Engineer: The target is the bacterial large ribosomal subunit protein uL22: MPTEAKAIARNVKVTPRKVRLVIDLVRGLEVKQALSILGNVNRSASKPVIKVIKSAVANAVNNFGMDEDTLYIDEIYANDGLKMKRYMPRAKGSASGLVKRSSNITVVVKMK

The starting nanobody is: EVQLVESGGGLVQAGGSLRLSCVASGIDISNDRMAWYRQPPGNERDWVATIVGERTFYADSVKGRFTVSRDNAKNTLYLQMNSLEPEDTATYYCWDIDKNIWGQGTLVTVSS

Backbone model:
Amino acid sequence: MPTEAKAIARNVKVTPRKVRLVIDLVRGLEVKQALSILGNVNRSASKPVIKVIKSAVANAVNNFGMDEDTLYIDEIYANDGLKMKRYMPRAKGSASGLVKRSSNITVVVKMK
Amino acid sequence: EVQLVESGGGLVQAGGSLRLSCVASGIDISNDRMAWYRQPPGNERDWVATIVGERTFYADSVKGRFTVSRDNAKNTLYLQMNSLEPEDTATYYCWDIDKNIWGQGTLVTVSS
Repeated sequence: MPTEAKAIARNVKVTPRKVRLVIDLVRGLEVKQALSILGNVNRSASKPVIKVIKSAVANAVNNFGMDEDTLYIDEIYANDGLKMKRYMPRAKGSASGLVKRSSNITVVVKMK
Repeated sequence: EVQLVESGGGLVQAGGSLRLSCVASGIDISNDRMAWYRQPPGNERDWVATIVGERTFYADSVKGRFTVSRDNAKNTLYLQMNSLEPEDTATYYCWDIDKNIWGQGTLVTVSS
């Protein structure tokens, strides 16, 4: 019997740094509590994190028959996603503004 | 004995300020994620604020009016509440997220 379920959101248009701030807020919490907190936080990263948590919950419930009320966030992390690269302009002193960063967000939920 | 003890609640007029304290005994909260929750009369507990390291997060309803902080030397978490409104009336709870320990609460009543 599976005891965990996973979801990944790839190439989310928020930097990993911004995502990690939101992730730290909810890591290890019961899913219902985490979603309640994130719904009350007005950060650019909160909506994508909500979406990927809901996807992991849907996988747990629909695919494995887990009880949503027992789910908690076992793992949650963000890594670099696809970077939008263009031909490098001659003005290299502003390089941070020339690369659009994205995040791959992974959520694992488990039953208590 | 391990416990969190909130204090500083009371009756205050709308527009006023209060500072809540949460003193930890038997545990060290220095490296823990700490939160404030509140339970309005007849309602569920609502998230208010969380502190992770030096980063702070606030529910939209209190952002700009409330400030969470801690003093690691005193093993104490604080909530500075300014511009209080009647809707802020609630029992306020301190939570050590990482150790899953709750305080017993302190009542705040905001009169119009």

Analyst: All structures and outcomes here are computed, and no affinity is measured.

Engineer: Numbering sequentially along each chain, the first round is R33T in the binder's CDR1. The arginine hydrogen-bonds to the backbone of target D24 and R27. Is the variant predicted to be a poorer binder than the starting design?

Analyst: Yes, a far poorer one, with no reliable placement on the target. Threonine is probably too short to reach those backbone atoms. The starting design remains the parent sequence, the best so far.

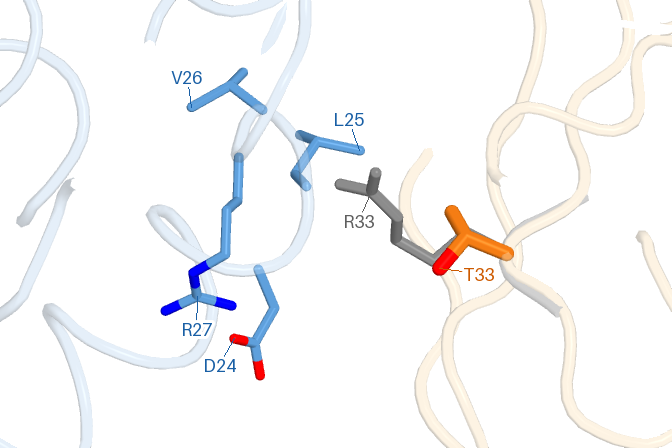
R33T near target D24 and R27, with the old side chain gray, the new one orange and target residues blue. Dashes in these pictures mark polar contacts in a single prediction; some don't hold up in repeat predictions, and the text doesn't count them.

Engineer: Binder V52, in CDR2, only grazes target D24. Does V52N improve the modelled fit?

Analyst: No, predicted binding worsens sharply, and no dependable complex emerges. So light a contact doesn't explain that. Valine's compact, branched shape may support the loop.

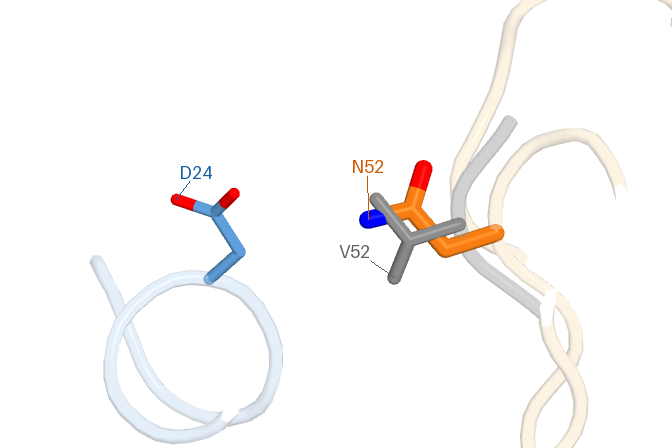
V52N beside target D24.

Engineer: Binder R55, also in CDR2, rests against target L21. Can you tell me whether R55K improves the predicted affinity?

Analyst: No, it holds about steady, so the parent sequence stays. Lysine still lies against L21, presumably because both residues offer a hydrocarbon stem to the leucine.

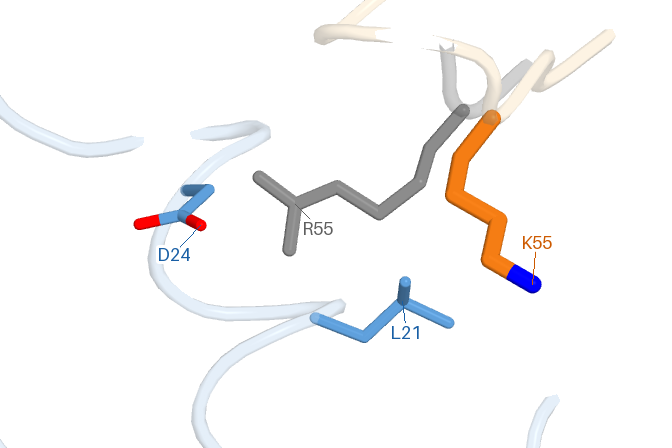
R55K with target L21 and D24.

Engineer: Would R33S, replacing the binder arginine that bonds to the target backbone at D24 and R27, change predicted binding?

Analyst: Yes, it is far weaker, and the binder finds no convincing position. Serine can donate a hydrogen bond but, like threonine, likely cannot span the distance.

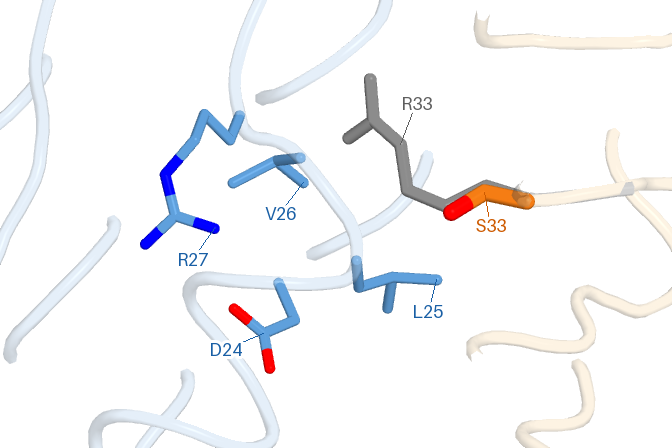
R33S with target residues D24 to R27.

Engineer: Is V52W, at the binder valine that brushes target D24, predicted to harm or help the complex?

Analyst: It is very harmful in the prediction, which yields no trustworthy arrangement. The large indole ring may crowd the interface, but the smaller asparagine also fares badly, so bulk cannot be the whole story.

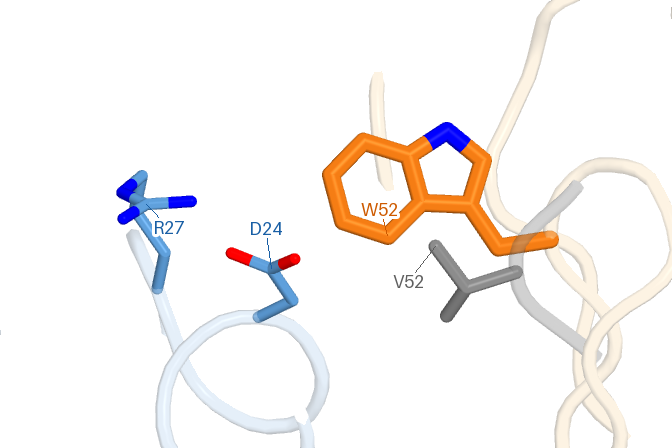
V52W near target D24 and R27.

Engineer: How should R55E, at the binder arginine lying on target L21, rank against the parent sequence?

Analyst: Above it in predicted binding, so R55E is carried forward. Glutamate keeps the L21 contact, and binder D60 now nestles against target N40. Since lysine makes little difference, charge is the likely cause: an acidic side chain should suit the nearby target R43 better than a basic one.

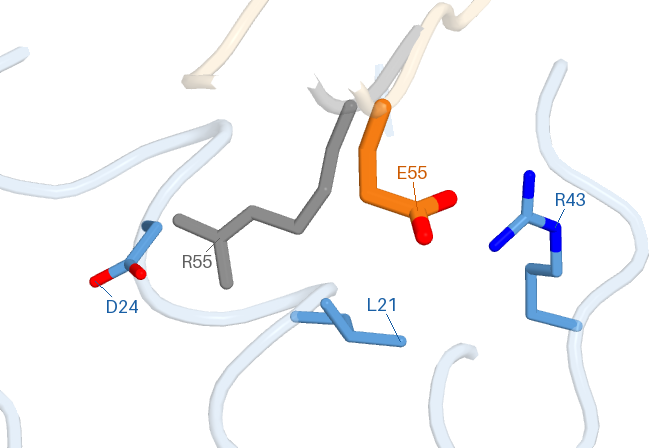
R55E among target L21, D24 and R43.

Engineer: Binder F57, in CDR2, sits against target L25, V41 and R43. Is the F57E variant expected to be a poorer binder?

Analyst: Yes, much poorer, with no credible docking. The phenyl ring covers a largely hydrophobic patch, where burying a carboxylate is probably costly even with R43 close by.

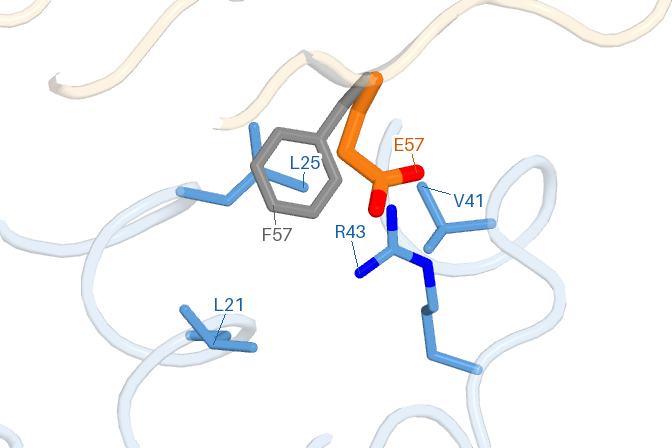
F57E with target L21, L25, V41 and R43.

Engineer: In the binder's CDR3, W95 leans on target L29. Does W95L improve complementarity?

Analyst: No, predicted binding is essentially unchanged, and tryptophan stays. Leucine makes no consistent contact with the target, which suggests that the L29 contact contributes little.

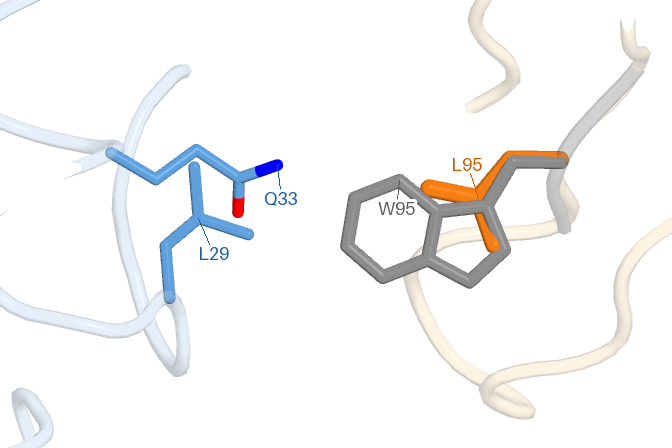
W95L near target L29 and Q33.

Engineer: In the present parent sequence, binder R33 lies against target R27 as well as bonding to the backbone of D24 and R27. Does R33D raise the predicted affinity?

Analyst: No, it drops steeply, and no reliable complex forms. Arginine most likely donates its hydrogen bonds to backbone carbonyl oxygens. Aspartate is short, cannot normally donate, and may be repelled by target D24.

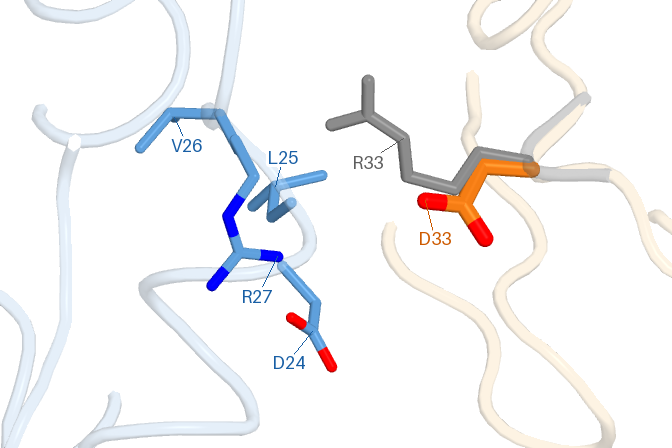
R33D with target residues D24 to R27.

Engineer: Would R33I, in place of those same arginine contacts with target D24 and R27, leave the binder binding any differently?

Analyst: Yes, far more weakly by prediction, with its placement unresolved. Isoleucine offers hydrocarbon surface but no side-chain hydrogen bonds, so a nonpolar contact here appears insufficient.

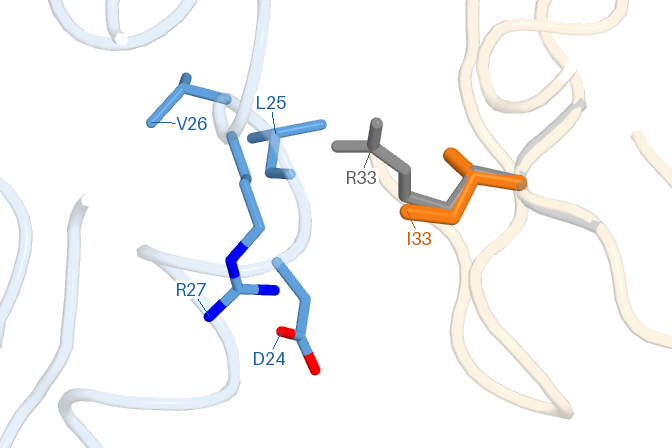
R33I with target residues D24 to R27.

Engineer: Binder I97, in CDR3, just skims target L29. Is I97M harmful or helpful?

Analyst: Neither; it is roughly neutral in the prediction and is not kept. The longer, flexible methionine does settle against L29. Together with W95L, this suggests that gaining or losing contact with that leucine matters little.

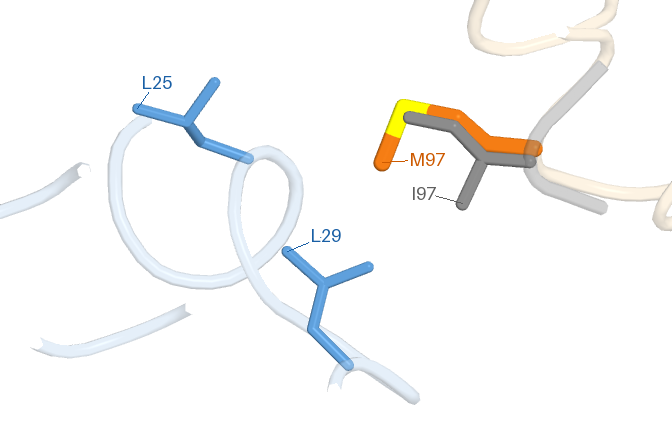
I97M near target L25 and L29.

Engineer: Where does R33E rank, replacing the binder arginine that reaches target D24 and R27?

Analyst: Far below the parent sequence in predicted binding, without a dependable pose. Glutamate reaches farther than aspartate but is no better a donor. Any attraction to the side chain of target R27 apparently fails to compensate.

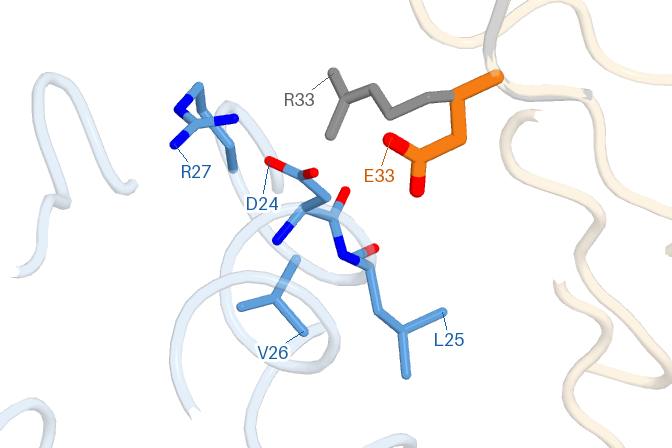
R33E with target residues D24 to R27.

Engineer: Binder Y58, in CDR2, has only a glancing contact with target N40. Is Y58F a poorer binder?

Analyst: No, it is predicted to be about equivalent, and tyrosine stays. Phenylalanine still brushes N40, though binder D60 loses its snug contact with that residue. The tyrosine hydroxyl seems to add little.

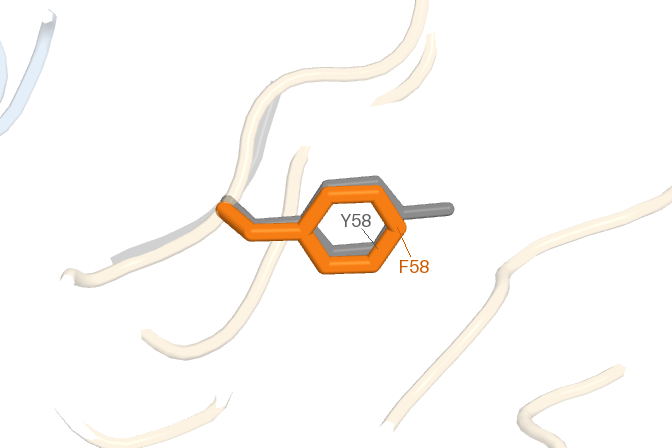
Y58F on the binder, with no target residue near enough to be drawn.

Engineer: Does R33K improve the fit where the binder's arginine meets target R27 and bonds to the backbone of D24 and R27?

Analyst: No, predicted binding worsens greatly, again with no convincing complex. Lysine keeps the charge and much of the length, so these alone are insufficient. What probably matters is arginine's flat guanidinium group, whose spread-out donors can bridge neighboring carbonyls.

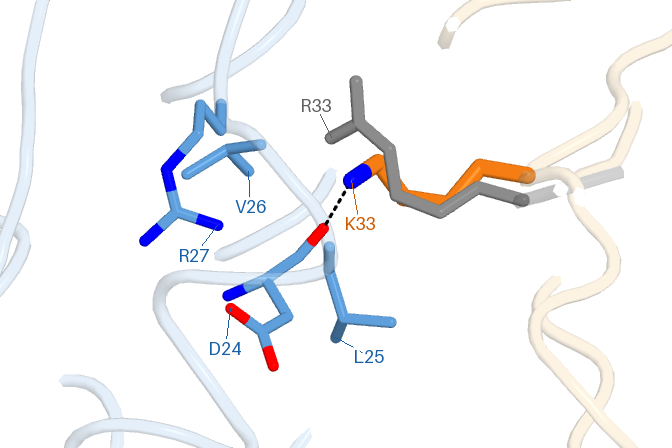
R33K with target residues D24 to R27.

Engineer: Binder V52 now rests against target D24. Can you tell me whether V52R improves affinity?

Analyst: No, predicted affinity falls a long way, and the binder cannot be placed reliably. Arginine could in principle pair with D24, but asparagine, tryptophan and arginine all fare badly here. The position may need a compact nonpolar side chain, though the contacts don't establish why.

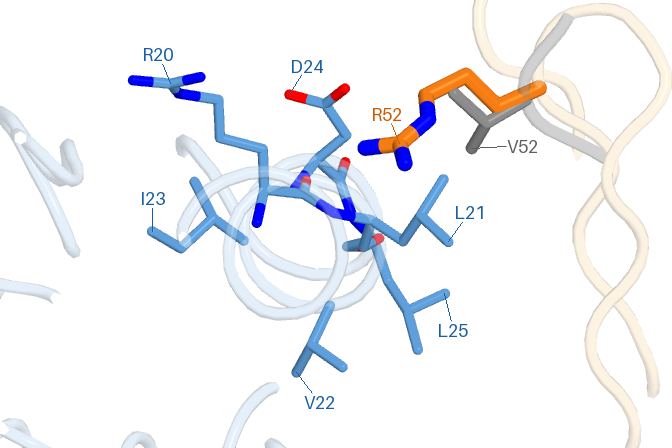
V52R beside target residues R20 to L25, including D24.

Engineer: Binder A59, in CDR2, makes only faint contact with target N40. Would A59V change binding?

Analyst: Yes, it is predicted to bind more strongly, and it joins R55E in the parent sequence. Valine sits firmly against N40, and binder F57 gains contact with target L21. The larger side chain plausibly fills space that alanine leaves open.

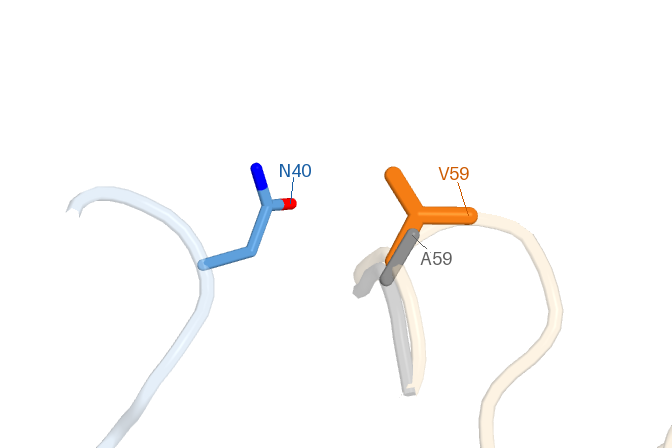
A59V beside target N40.

Engineer: That binder valine now lies against target N40. Is V59N harmful or helpful?

Analyst: Helpful, according to the prediction, so asparagine is carried forward. It keeps the N40 contact. Binder W47 gains contact with target V41, the backbone of binder T56 hydrogen-bonds to target R43, and binder D60 forms a backbone-to-backbone hydrogen bond with N40. Binder K63 loses its bond to the N40 backbone.

Asparagine, like valine, is larger than alanine, and its amide may suit this polar spot better. The gained contacts also occur in the starting design, however, so they only partly explain the result.

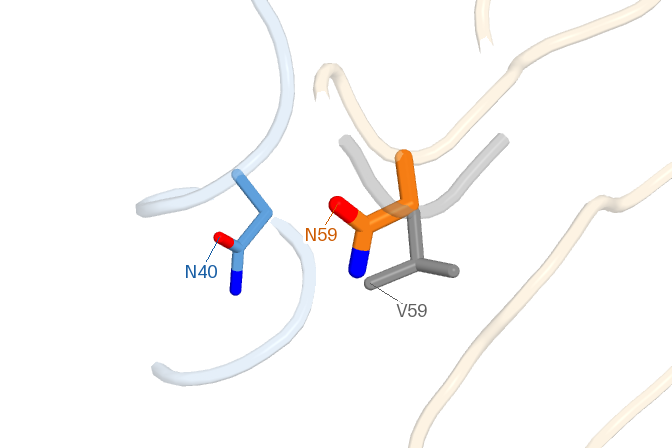
V59N beside target N40.

Engineer: How should R33L rank, replacing the binder arginine that hydrogen-bonds to the backbone of target D24 and R27?

Analyst: Far below the parent sequence in predicted binding, with no credible pose. Leucine, like isoleucine, has no side-chain donor. The likely common thread at this position is that no replacement tried combines arginine's reach and hydrogen-bonding geometry.

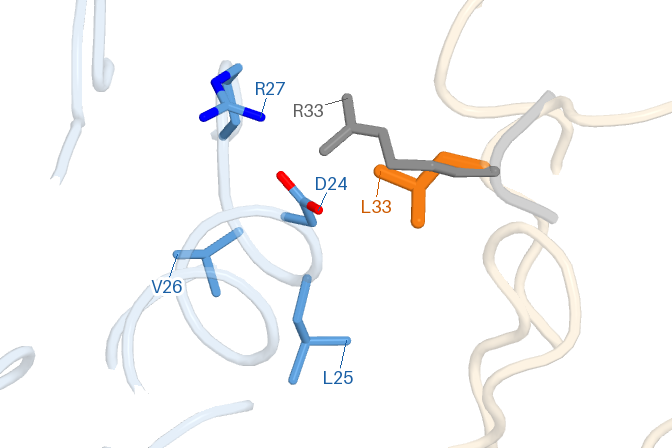
R33L with target residues D24 to R27.

Engineer: Which design is best overall?

Analyst: The one carrying R55E and A59N, the latter reached by way of valine. It is predicted to bind far better than the start, and its interface is modelled with confidence.

Its sequence is: EVQLVESGGGLVQAGGSLRLSCVASGIDISNDRMAWYRQPPGNERDWVATIVGEETFYNDSVKGRFTVSRDNAKNTLYLQMNSLEPEDTATYYCWDIDKNIWGQGTLVTVSS

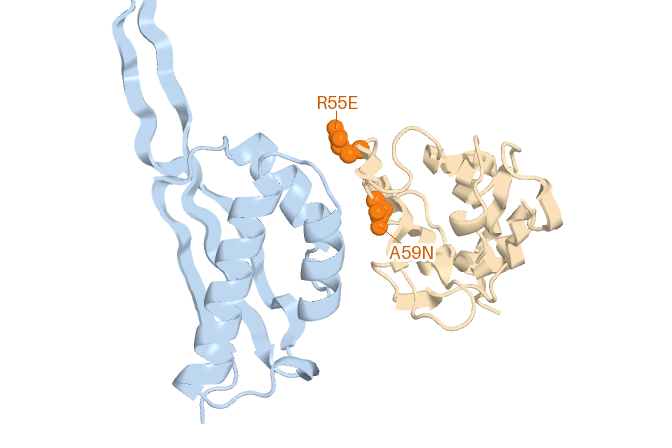
The final complex, with the target pale blue, the binder pale orange and the changed side chains as orange spheres.

Engineer: What does this target want from a binder?

Analyst: The predictions favor an arginine at binder position 33, bonding to the target backbone at D24 and R27. They also favor keeping the hydrophobic ring of binder F57, which in the final model covers target L21, L25 and R43, and the compact valine at binder position 52.

At binder position 55 they prefer an acidic side chain to a basic one. In the final model, E55 both touches target L21 and forms a salt bridge with target R43. At binder position 59 they prefer a modestly sized side chain against target N40, with asparagine ahead of valine and valine ahead of alanine.

Other modelled contacts go untested by replacement. Binder W47 lies across target I37, N40 and V41, binder T50 meets target L25, and binder Y37 hydrogen-bonds to target Q33. The backbones of binder T56 and D60 bond to target R43 and N40, respectively. Binder positions 58, 95 and 97 tolerate the conservative replacements tried, with no clear predicted gain.

The predictions argue against replacing binder R33, even with lysine, against an acidic residue at binder position 57, and against polar or bulky residues at binder position 52, however slight its contact looks.